The target here was a GIY-YIG nuclease family protein from Bacteroidota, and the sequence modelled may be only one domain of it. Everything said below about structure or binding was computed, and nothing was measured at the bench.

Target sequence: MKGYTYILECCDGSFYTGSTKYLATRMEQHFSGNGPKYTRDRLPVKLVYFEVHQHIGIAFEREHQIKKWSRAKKIALIT

The binder was a nanobody, numbered straight along the chain as shown rather than by an antibody scheme.

Starting design: EVQLVESGGGVVQPGGSLRLSCVASRIIFRLPAVAWYRQTPGNQRDWLATIIGNDIISYADSVKGRFTVSRDNAKNTVYLQMNSLRPEDTALYYCRDYIRNYWGQGTLVTVSS

Folding the sequences together gives this model.
């Protein structure tokens, strides 16, 4: 089953990285304020990046890889 | 400035169909992640459907099976096909760009006998 790794830009300019099996549903959760506290407290958010993987496990590993990156490296991926 | 523009609203009988369109006011502006909402007087906007890319789609339970979201990339347009319309579907319908958080001005759908 496909997995998605994504990056949101929050209202304060910070980035939130996540992974999900169901990207459209997860975006609705974040955008409506029903997501995790980090994004819920920093609305509105923007979907600035996503990528598709063959399995959710790969998307999860990619999420954790990206979370360790500097801000500059995340920006390079987004552009 | 870029605005979203909804169109296709109107008056229709119960059981009828309408197709709504969502475009950006500037043709170069892409819409890769769009959601549809509706609003009745005195209430908050209700989420209906989301499309990301060509095939990443989700619907609210209230419209699943009756409404279909789609896109035409050549026209840079996102559609909401509404079938089996009911008086309860009467509302102002909006599209929202998830990339930039833009909203349209809305298009009115009235379902009445």
């Amino acid at each position: 089953m496909k997995g998605y790794t994504y990056i949101l830009e929050c209202c304060d300019g910070s980035f939130y990285t996540g992974s999900t099996k169901y990207l459209a549903t997860r975006m609705e959760q974040h955008f409506s304020g029903n997501g995790p506290k980090y994004t819920r407290d920093r609305l509105p958010v923007k979907l600035v990046y996503f990528e598709v993987h063959q399995h959710i496990g790969i998307a999860f590993e990619r999420e954790h890889q990206i979370k360790k990156w500097s801000r500059a490296k995340k920006i390079a991926l987004i552009t | 400035e870029v605005q979203l523009v909804e169109s296709g609203g109107g008056v229709v009988q119960p059981g009828g169909s309408l197709r709504l369109s969502c475009v950006a006011s500037r043709i170069i502006f892409r819409l890769p992640a769009v959601a549809w909402y509706r609003q009745t007087p005195g209430n908050q906007r209700d989420w209906l459907a989301t499309i990301i890319g060509n095939d990443i789609i989700s619907y609210a339970d209230s419209v699943k099976g009756r409404f279909t979201v789609s896109r035409d990339n050549a026209k840079n347009t996102v559609y909401l096909q509404m079938n089996s319309l009911r008086p309860e579907d009467t509302a102002l319908y909006y599209c929202r760009d998830y990339i930039r958080n833009y909203w349209g001005q809305g298009t009115l759908v009235t379902v009445s006998s």

The starting design sat across a largely greasy patch of the target, formed by the helical residues L23 to F31, the strand residues K46, L47 and F50, and Y4 close by. From CDR2, I52 reached into L23, A24, M27 and F50, while I56 covered Y4, L23 and A24. T50 rested on A24, and S58 touched A24 and hydrogen-bonded to T25. From CDR3, R96 lay against F31, Y98 against M27 and F31, and I99 against L47. The backbone of Y98 also paired with the backbone of L47, and the side chain of N101 hydrogen-bonded to the backbone of V45. Framework residue W47 covered E28.

The first variant carried P32I, in CDR1. P32 had no steady contact with the target, so the edit offered a flexible greasy side chain where a rigid ring had been idle. The predicted outcome of P32I for engagement of the target was essentially no change, and the starting design stayed the running best. I32 found no steady contact either. Nearby, the binder's L31 gained F50 and I52 gained L47, but N101 lost its hydrogen bond to V45. Those shifts may have offset one another.

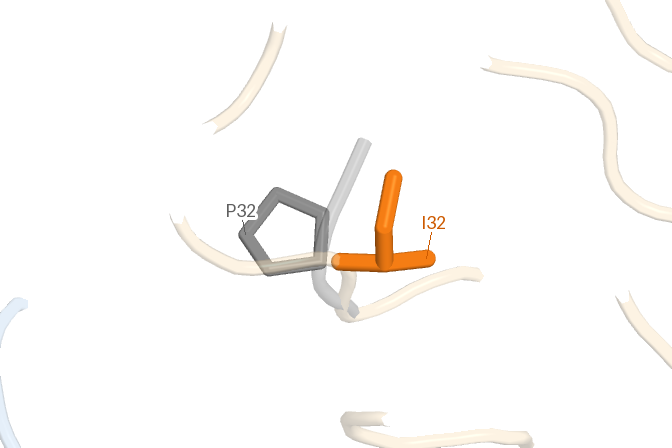
Close-up of P32I, with the old side chain gray and the new one orange; no target residue is close enough to be drawn. Here and below, any dashes link polar atoms that lie close in one sampled model; the text counts only contacts that most of the models share.

Next came A33V, one position along in CDR1. A33 was a small residue that only grazed the target's L47. The A33V mutant was predicted to bind the target far less avidly than the running best, and it was dropped. The model could not place it reliably, so no new contacts could be read. The likeliest reason is bulk: valine is larger than alanine, and there may have been no room for it.

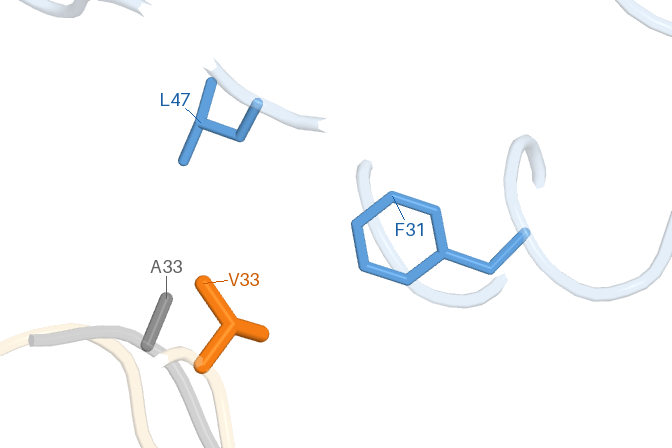
Close-up of A33V beside target residues F31 and L47.

A CDR3 variant then combined Y98E, I99L and R100G. Y98 had covered M27 and F31 and paired through its backbone with L47; I99 had packed against L47; R100 had lightly touched K46. The way I see it, this combination was a large predicted loss for binding, and the running best stood. The interface was not resolved with any confidence. A negative charge at 98, facing greasy M27 and F31, is a plausible culprit, but the edits were never separated.

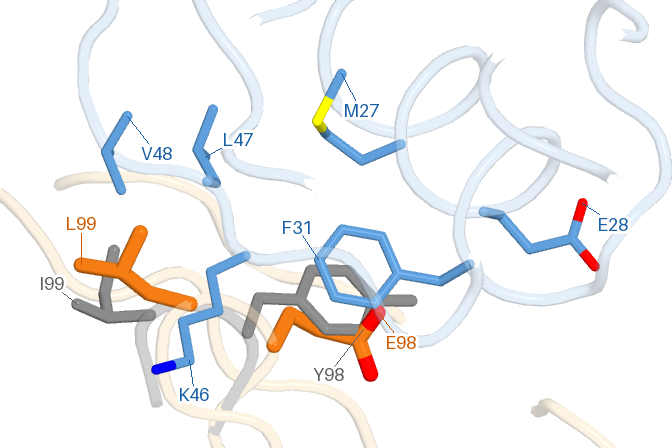
Close-up of Y98E and I99L, laid onto the earlier design's pose, near target residues M27, F31, K46 and L47.

Another variant joined T50L in CDR2 to R96V and Y98V in CDR3. T50 had sat on A24, R96 on F31, and Y98 on M27 and F31. Regarding the target, this variant was predicted to be a much worse binder than the running best, which was kept. Again there was no dependable pose to read. Valine is much smaller than arginine or tyrosine, so cover over F31 may have been lost, though T50L could equally have contributed.

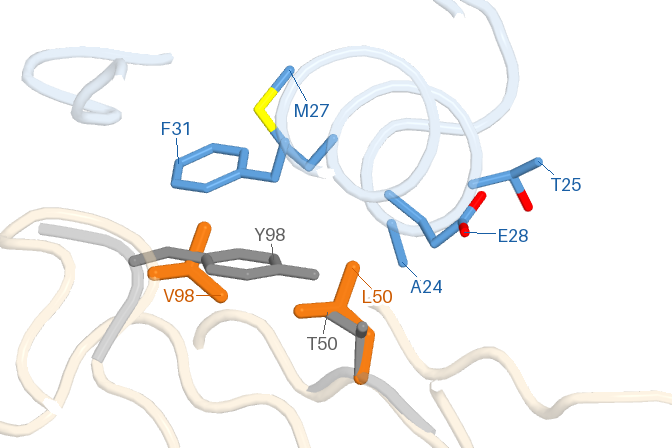
Close-up of Y98V and T50L, laid onto the earlier design's pose, near target residues A24, M27 and F31.

I57L moved a methyl branch within CDR2, at a residue that only brushed A24. The predicted outcome of I57L for engagement of the target was a loss, though not a collapse, and the edit was not carried forward. L57 brushed A24 just as I57 had. The visible change was at N101, which gave up its hydrogen bond to V45 and leaned on K46 instead. Losing that polar link may explain the drop.

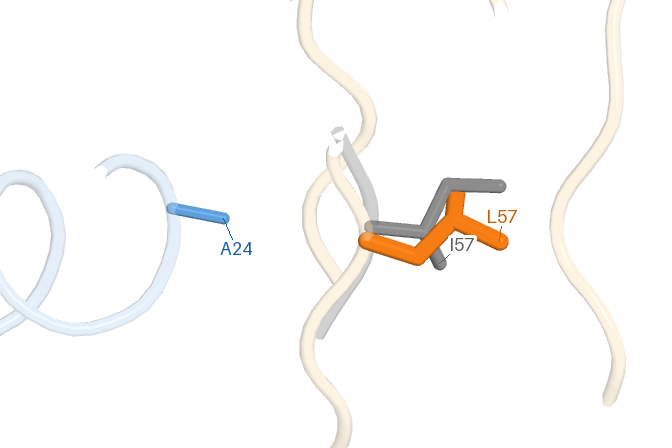
Close-up of I57L beside target residue A24.

F29Y, in CDR1, added a hydroxyl to an aromatic ring that had no steady contact with the target. The F29Y mutant was predicted to bind the target more avidly than the running best, and it became the new running best. Y29 still made no steady contact, and no other contact changed, so the interface itself does not explain the gain.

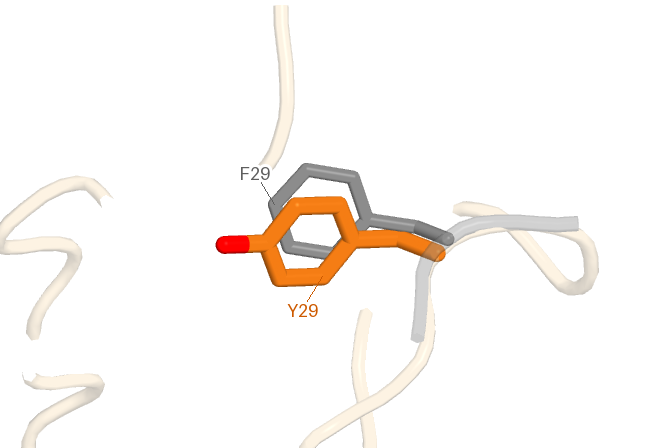
Close-up of F29Y; no target residue is close enough to be drawn.

With Y29 in place, a variant combined I52L and S58W in CDR2 with R100E in CDR3. I52 was the broad greasy contact to L23, A24, M27 and F50; S58 touched A24 and hydrogen-bonded to T25; R100 grazed K46. The way I see it, this set was a severe predicted loss for binding, and it was set aside. No trustworthy pose emerged. Tryptophan is far bulkier than serine and may not have fitted beside A24, but the other edits cannot be cleared.

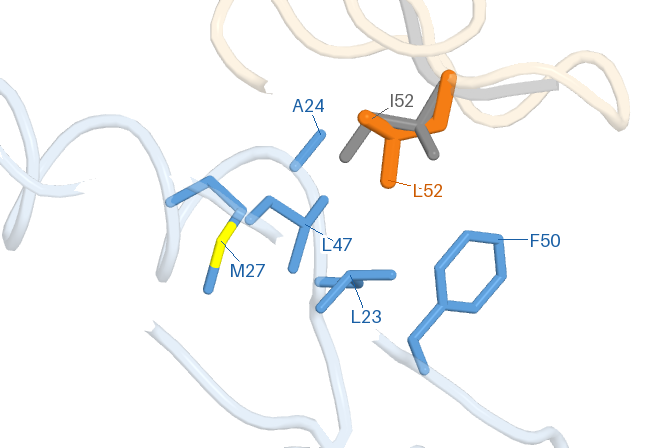
Close-up of I52L, laid onto the earlier design's pose, near target residues L23, A24, M27 and F50.

The next variant put S58Y in CDR2 together with Y98F and I99V in CDR3. S58 supplied the T25 hydrogen bond, Y98 covered M27 and F31, and I99 packed against L47. Regarding the target, this variant was predicted to be a far worse binder than the running best, so nothing was carried forward. The model gave no reliable placement. Y98F kept the aromatic ring, which makes the bulkier residue at 58 or the trimmed one at 99 reasonable suspects, but no more than that.

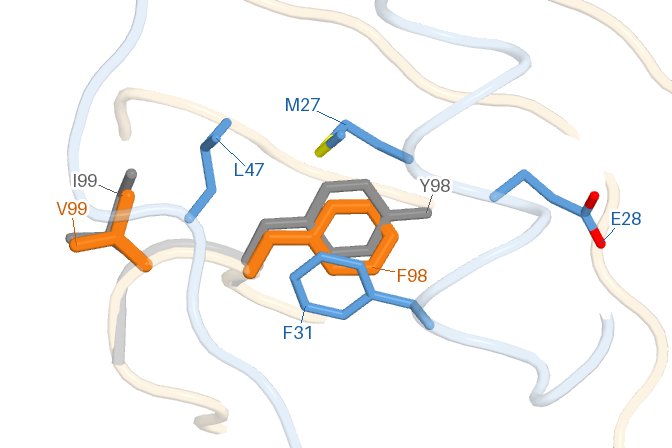
Close-up of Y98F and I99V, laid onto the earlier design's pose, near target residues M27, F31 and L47.

R96Q tested a single CDR3 position. R96 had laid its long side chain against F31. The predicted outcome of R96Q for engagement of the target was a heavy loss, and R96 was retained. The binding pose was no longer predicted with confidence. Glutamine is shorter and uncharged, so either the reach across F31 or the positive charge may have mattered; this edit alone does not say which.

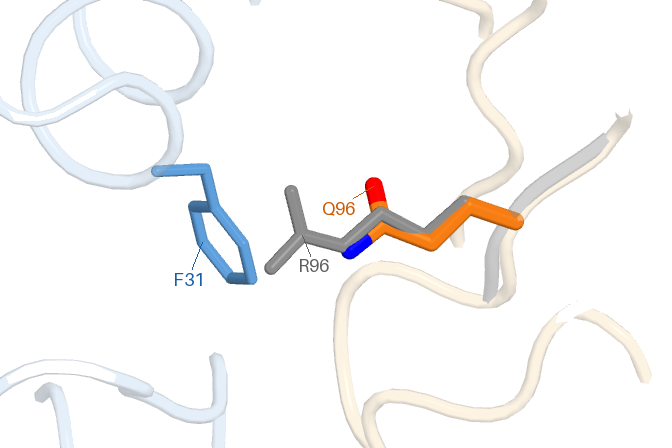
Close-up of R96Q, laid onto the earlier design's pose, beside target residue F31.

I52P did the same for the centre of CDR2, where I52 filled the space between L23, A24, M27 and F50. The I52P mutant was predicted to bind the target far less avidly than the running best, and it was rejected. No settled interface was found. Proline is a compact, rigid ring, and it probably could not replace isoleucine's greasy reach.

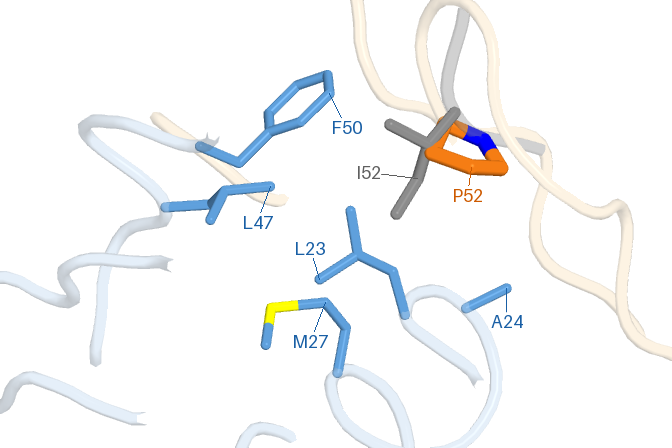
Close-up of I52P, laid onto the earlier design's pose, near target residues L23, A24, M27 and F50.

I57L then returned, this time alongside Y98L and I99Q in CDR3. I57 brushed A24, Y98 covered M27 and F31 while its backbone paired with L47, and I99 packed against L47. The way I see it, this combination was a predicted gain for binding, and all its edits joined the running best. L57 still brushed A24. L98 stayed on F31 and kept the backbone pairing, but let go of M27; Q99 only skimmed K46 and L47. A polar side chain may suit 99, beside charged K46, but the gain belongs to the set.

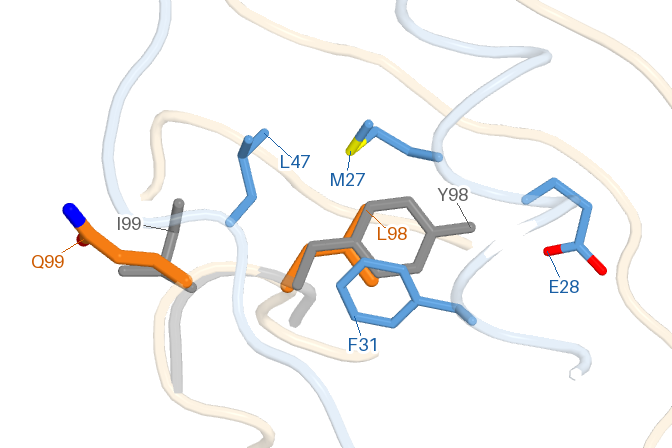
Close-up of Y98L and I99Q near target residues M27, F31 and L47.

Q99V then changed that CDR3 residue alone, replacing the glutamine that skimmed K46 and L47 with a small greasy side chain. Regarding the target, the Q99V variant was predicted to be a far worse binder than the running best, so Q99 stayed. V99 skimmed the same target residues, so the contacts do not account for so large a fall. Glutamine's polarity may have been worth something that they do not show.

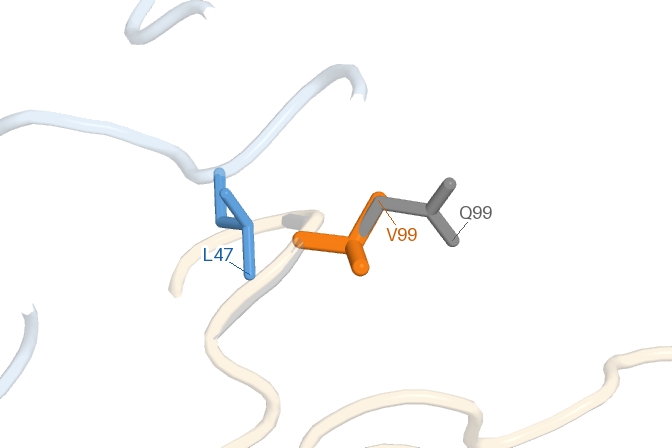
Close-up of Q99V beside target residue L47.

A more polar variant combined A33R in CDR1, S58K in CDR2 and R100T in CDR3. A33 grazed L47, S58 now touched both A24 and T25 while keeping its hydrogen bond to T25, and R100 grazed K46. The predicted outcome of this set for engagement of the target was a large loss, and the running best was unchanged. No pose could be relied on. Long, charged side chains in place of small A33 and S58 probably fitted badly, although the edits were not tested apart.

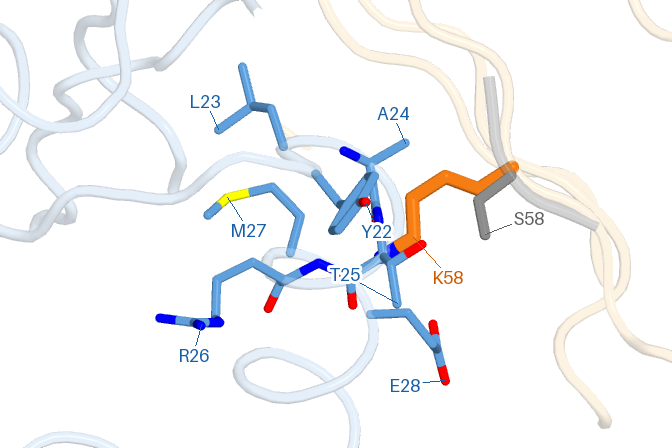
Close-up of S58K, laid onto the earlier design's pose, near target residues A24, T25 and E28.

CDR2 was then edited at neighbouring positions: I56T, L57I and S58F. I56 covered Y4, L23 and A24, L57 brushed A24, and S58 held T25. This mutant was predicted to bind the target far less avidly than the running best, and it was discarded. Its interface could not be modelled with confidence. Threonine offers less greasy surface than isoleucine, and phenylalanine cannot make serine's side-chain hydrogen bond; either could have hurt.

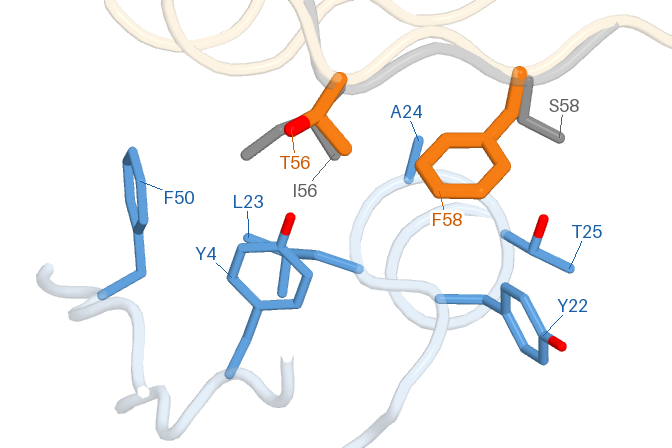
Close-up of I56T and S58F, laid onto the earlier design's pose, near target residues Y4, L23, A24 and T25.

A greasy-for-greasy variant followed, with I52F, I56L and L57M, all in CDR2. I52 and I56 between them covered Y4, L23, A24, M27 and F50, with L57 at the edge by A24. The way I see it, this was a very large predicted loss for binding, and the running best held. Once more, no reliable pose was available. Since every replacement was still hydrophobic, shape rather than greasiness was the likelier problem.

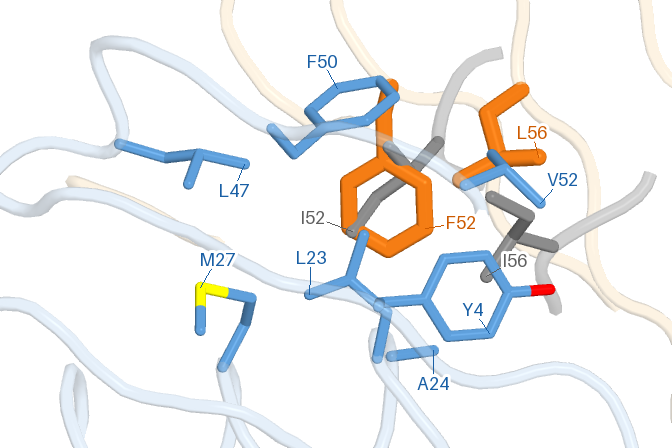
Close-up of I52F and I56L near target residues Y4, L23, A24, M27 and F50.

P32I was tried again in CDR1, now with Y29, L57, L98 and Q99 around it. P32 still had no steady contact with the target. Regarding the target, the P32I variant was predicted to be a better binder than the running best, and I32 was carried forward. This time I32 packed against F50, a greasy side chain meeting an aromatic one, which probably helped.

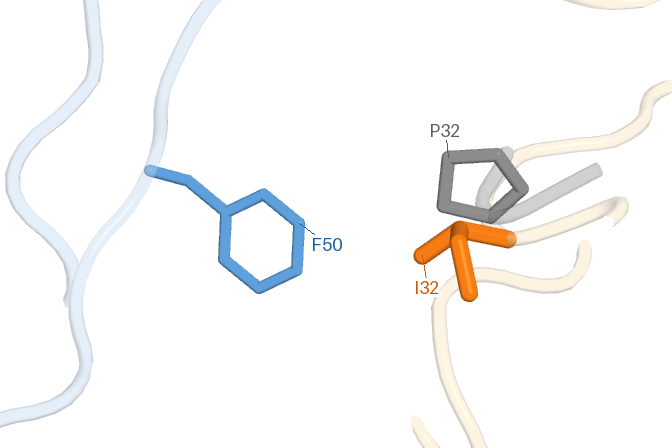
Close-up of P32I beside target residue F50.

N101T exchanged one small polar CDR3 residue for another. The side chain of N101 hydrogen-bonded to the backbone of V45. The predicted outcome of N101T for engagement of the target was a loss, if not a drastic one, and N101 stayed. T101 made the same hydrogen bond, so the listed contacts do not explain the drop.

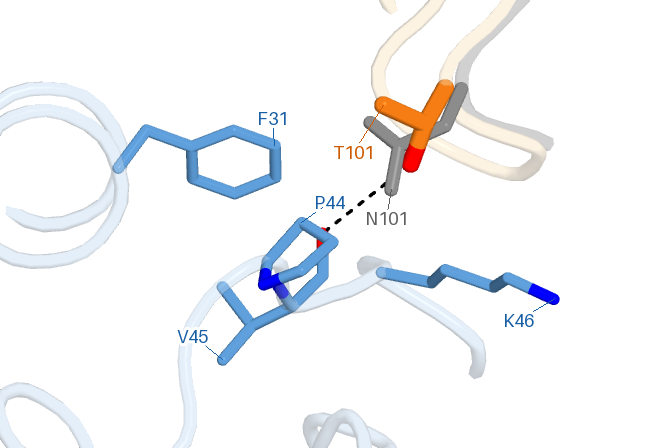
Close-up of N101T near target residues F31, P44, V45 and K46.

L98Y put the original tyrosine back into CDR3. L98 packed against F31 and paired through its backbone with L47. The L98Y mutant was predicted to bind the target about as well as the running best, so L98 was kept. Y98 regained M27 and retained the rest. The extra contact brought no clear benefit, which suggests that F31 cover and the backbone pairing mattered more here.

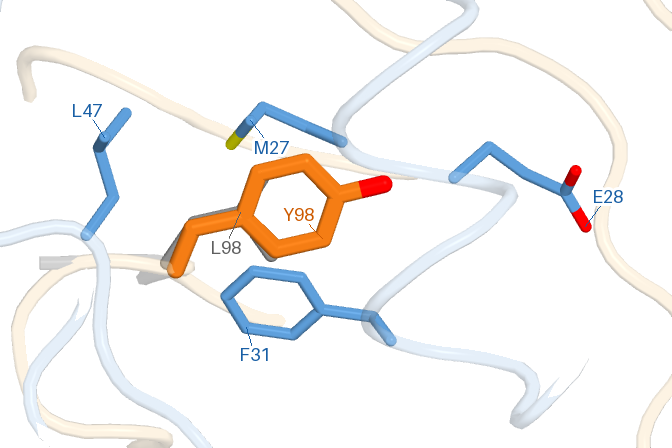
Close-up of L98Y near target residues M27, F31 and L47.

The overall best was therefore the design carrying F29Y, P32I, I57L, Y98L and I99Q, predicted to be a far better binder than the starting design.

Final design: EVQLVESGGGVVQPGGSLRLSCVASRIIYRLIAVAWYRQTPGNQRDWLATIIGNDILSYADSVKGRFTVSRDNAKNTVYLQMNSLRPEDTALYYCRDLQRNYWGQGTLVTVSS

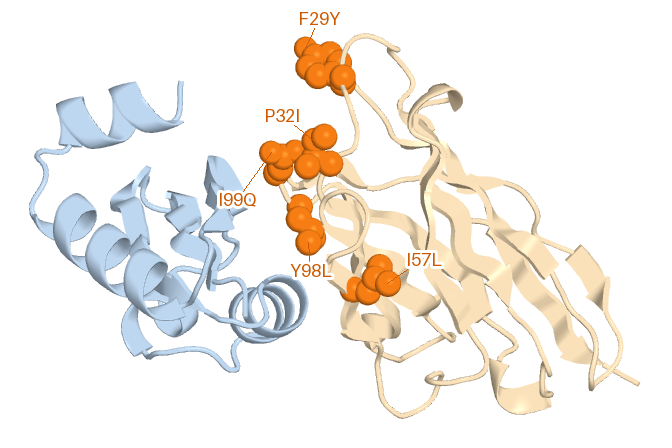
The whole final complex, with the target pale blue, the binder pale orange and the side chains that differ from the start shown as orange spheres.

For this target, the predictions favored a greasy CDR2 core set against L23, A24, M27 and F50. Isoleucine at 52 was the best-supported part: proline alone was heavily penalized, and the variants containing leucine or phenylalanine there also failed. Isoleucine at 56, over Y4, L23 and A24, looked worth keeping, though its replacements were only tried in company. The same doubt covers S58, where a small side chain able to hydrogen-bond to T25 was favored over large or charged ones, and T50 beside A24.

In CDR3, the predictions favored arginine at 96 against F31, and asparagine at 101 for the backbone of V45. Position 98 accepted leucine or tyrosine, both of which covered F31 and kept the backbone pairing with L47. At 99, glutamine was strongly preferred to valine in the final context. R100 was best left alone, although no edit there was tested by itself.

In CDR1, the predictions favored keeping 33 small, since even valine was costly, and placing isoleucine at 32 to meet F50. That benefit depended on the surrounding sequence, as did leucine at 57, which lost alone but was part of a winning set. Tyrosine at 29 helped for reasons the contacts do not reveal. The main things to avoid were added bulk at 33 and a reshaped residue at 52, even a greasy one.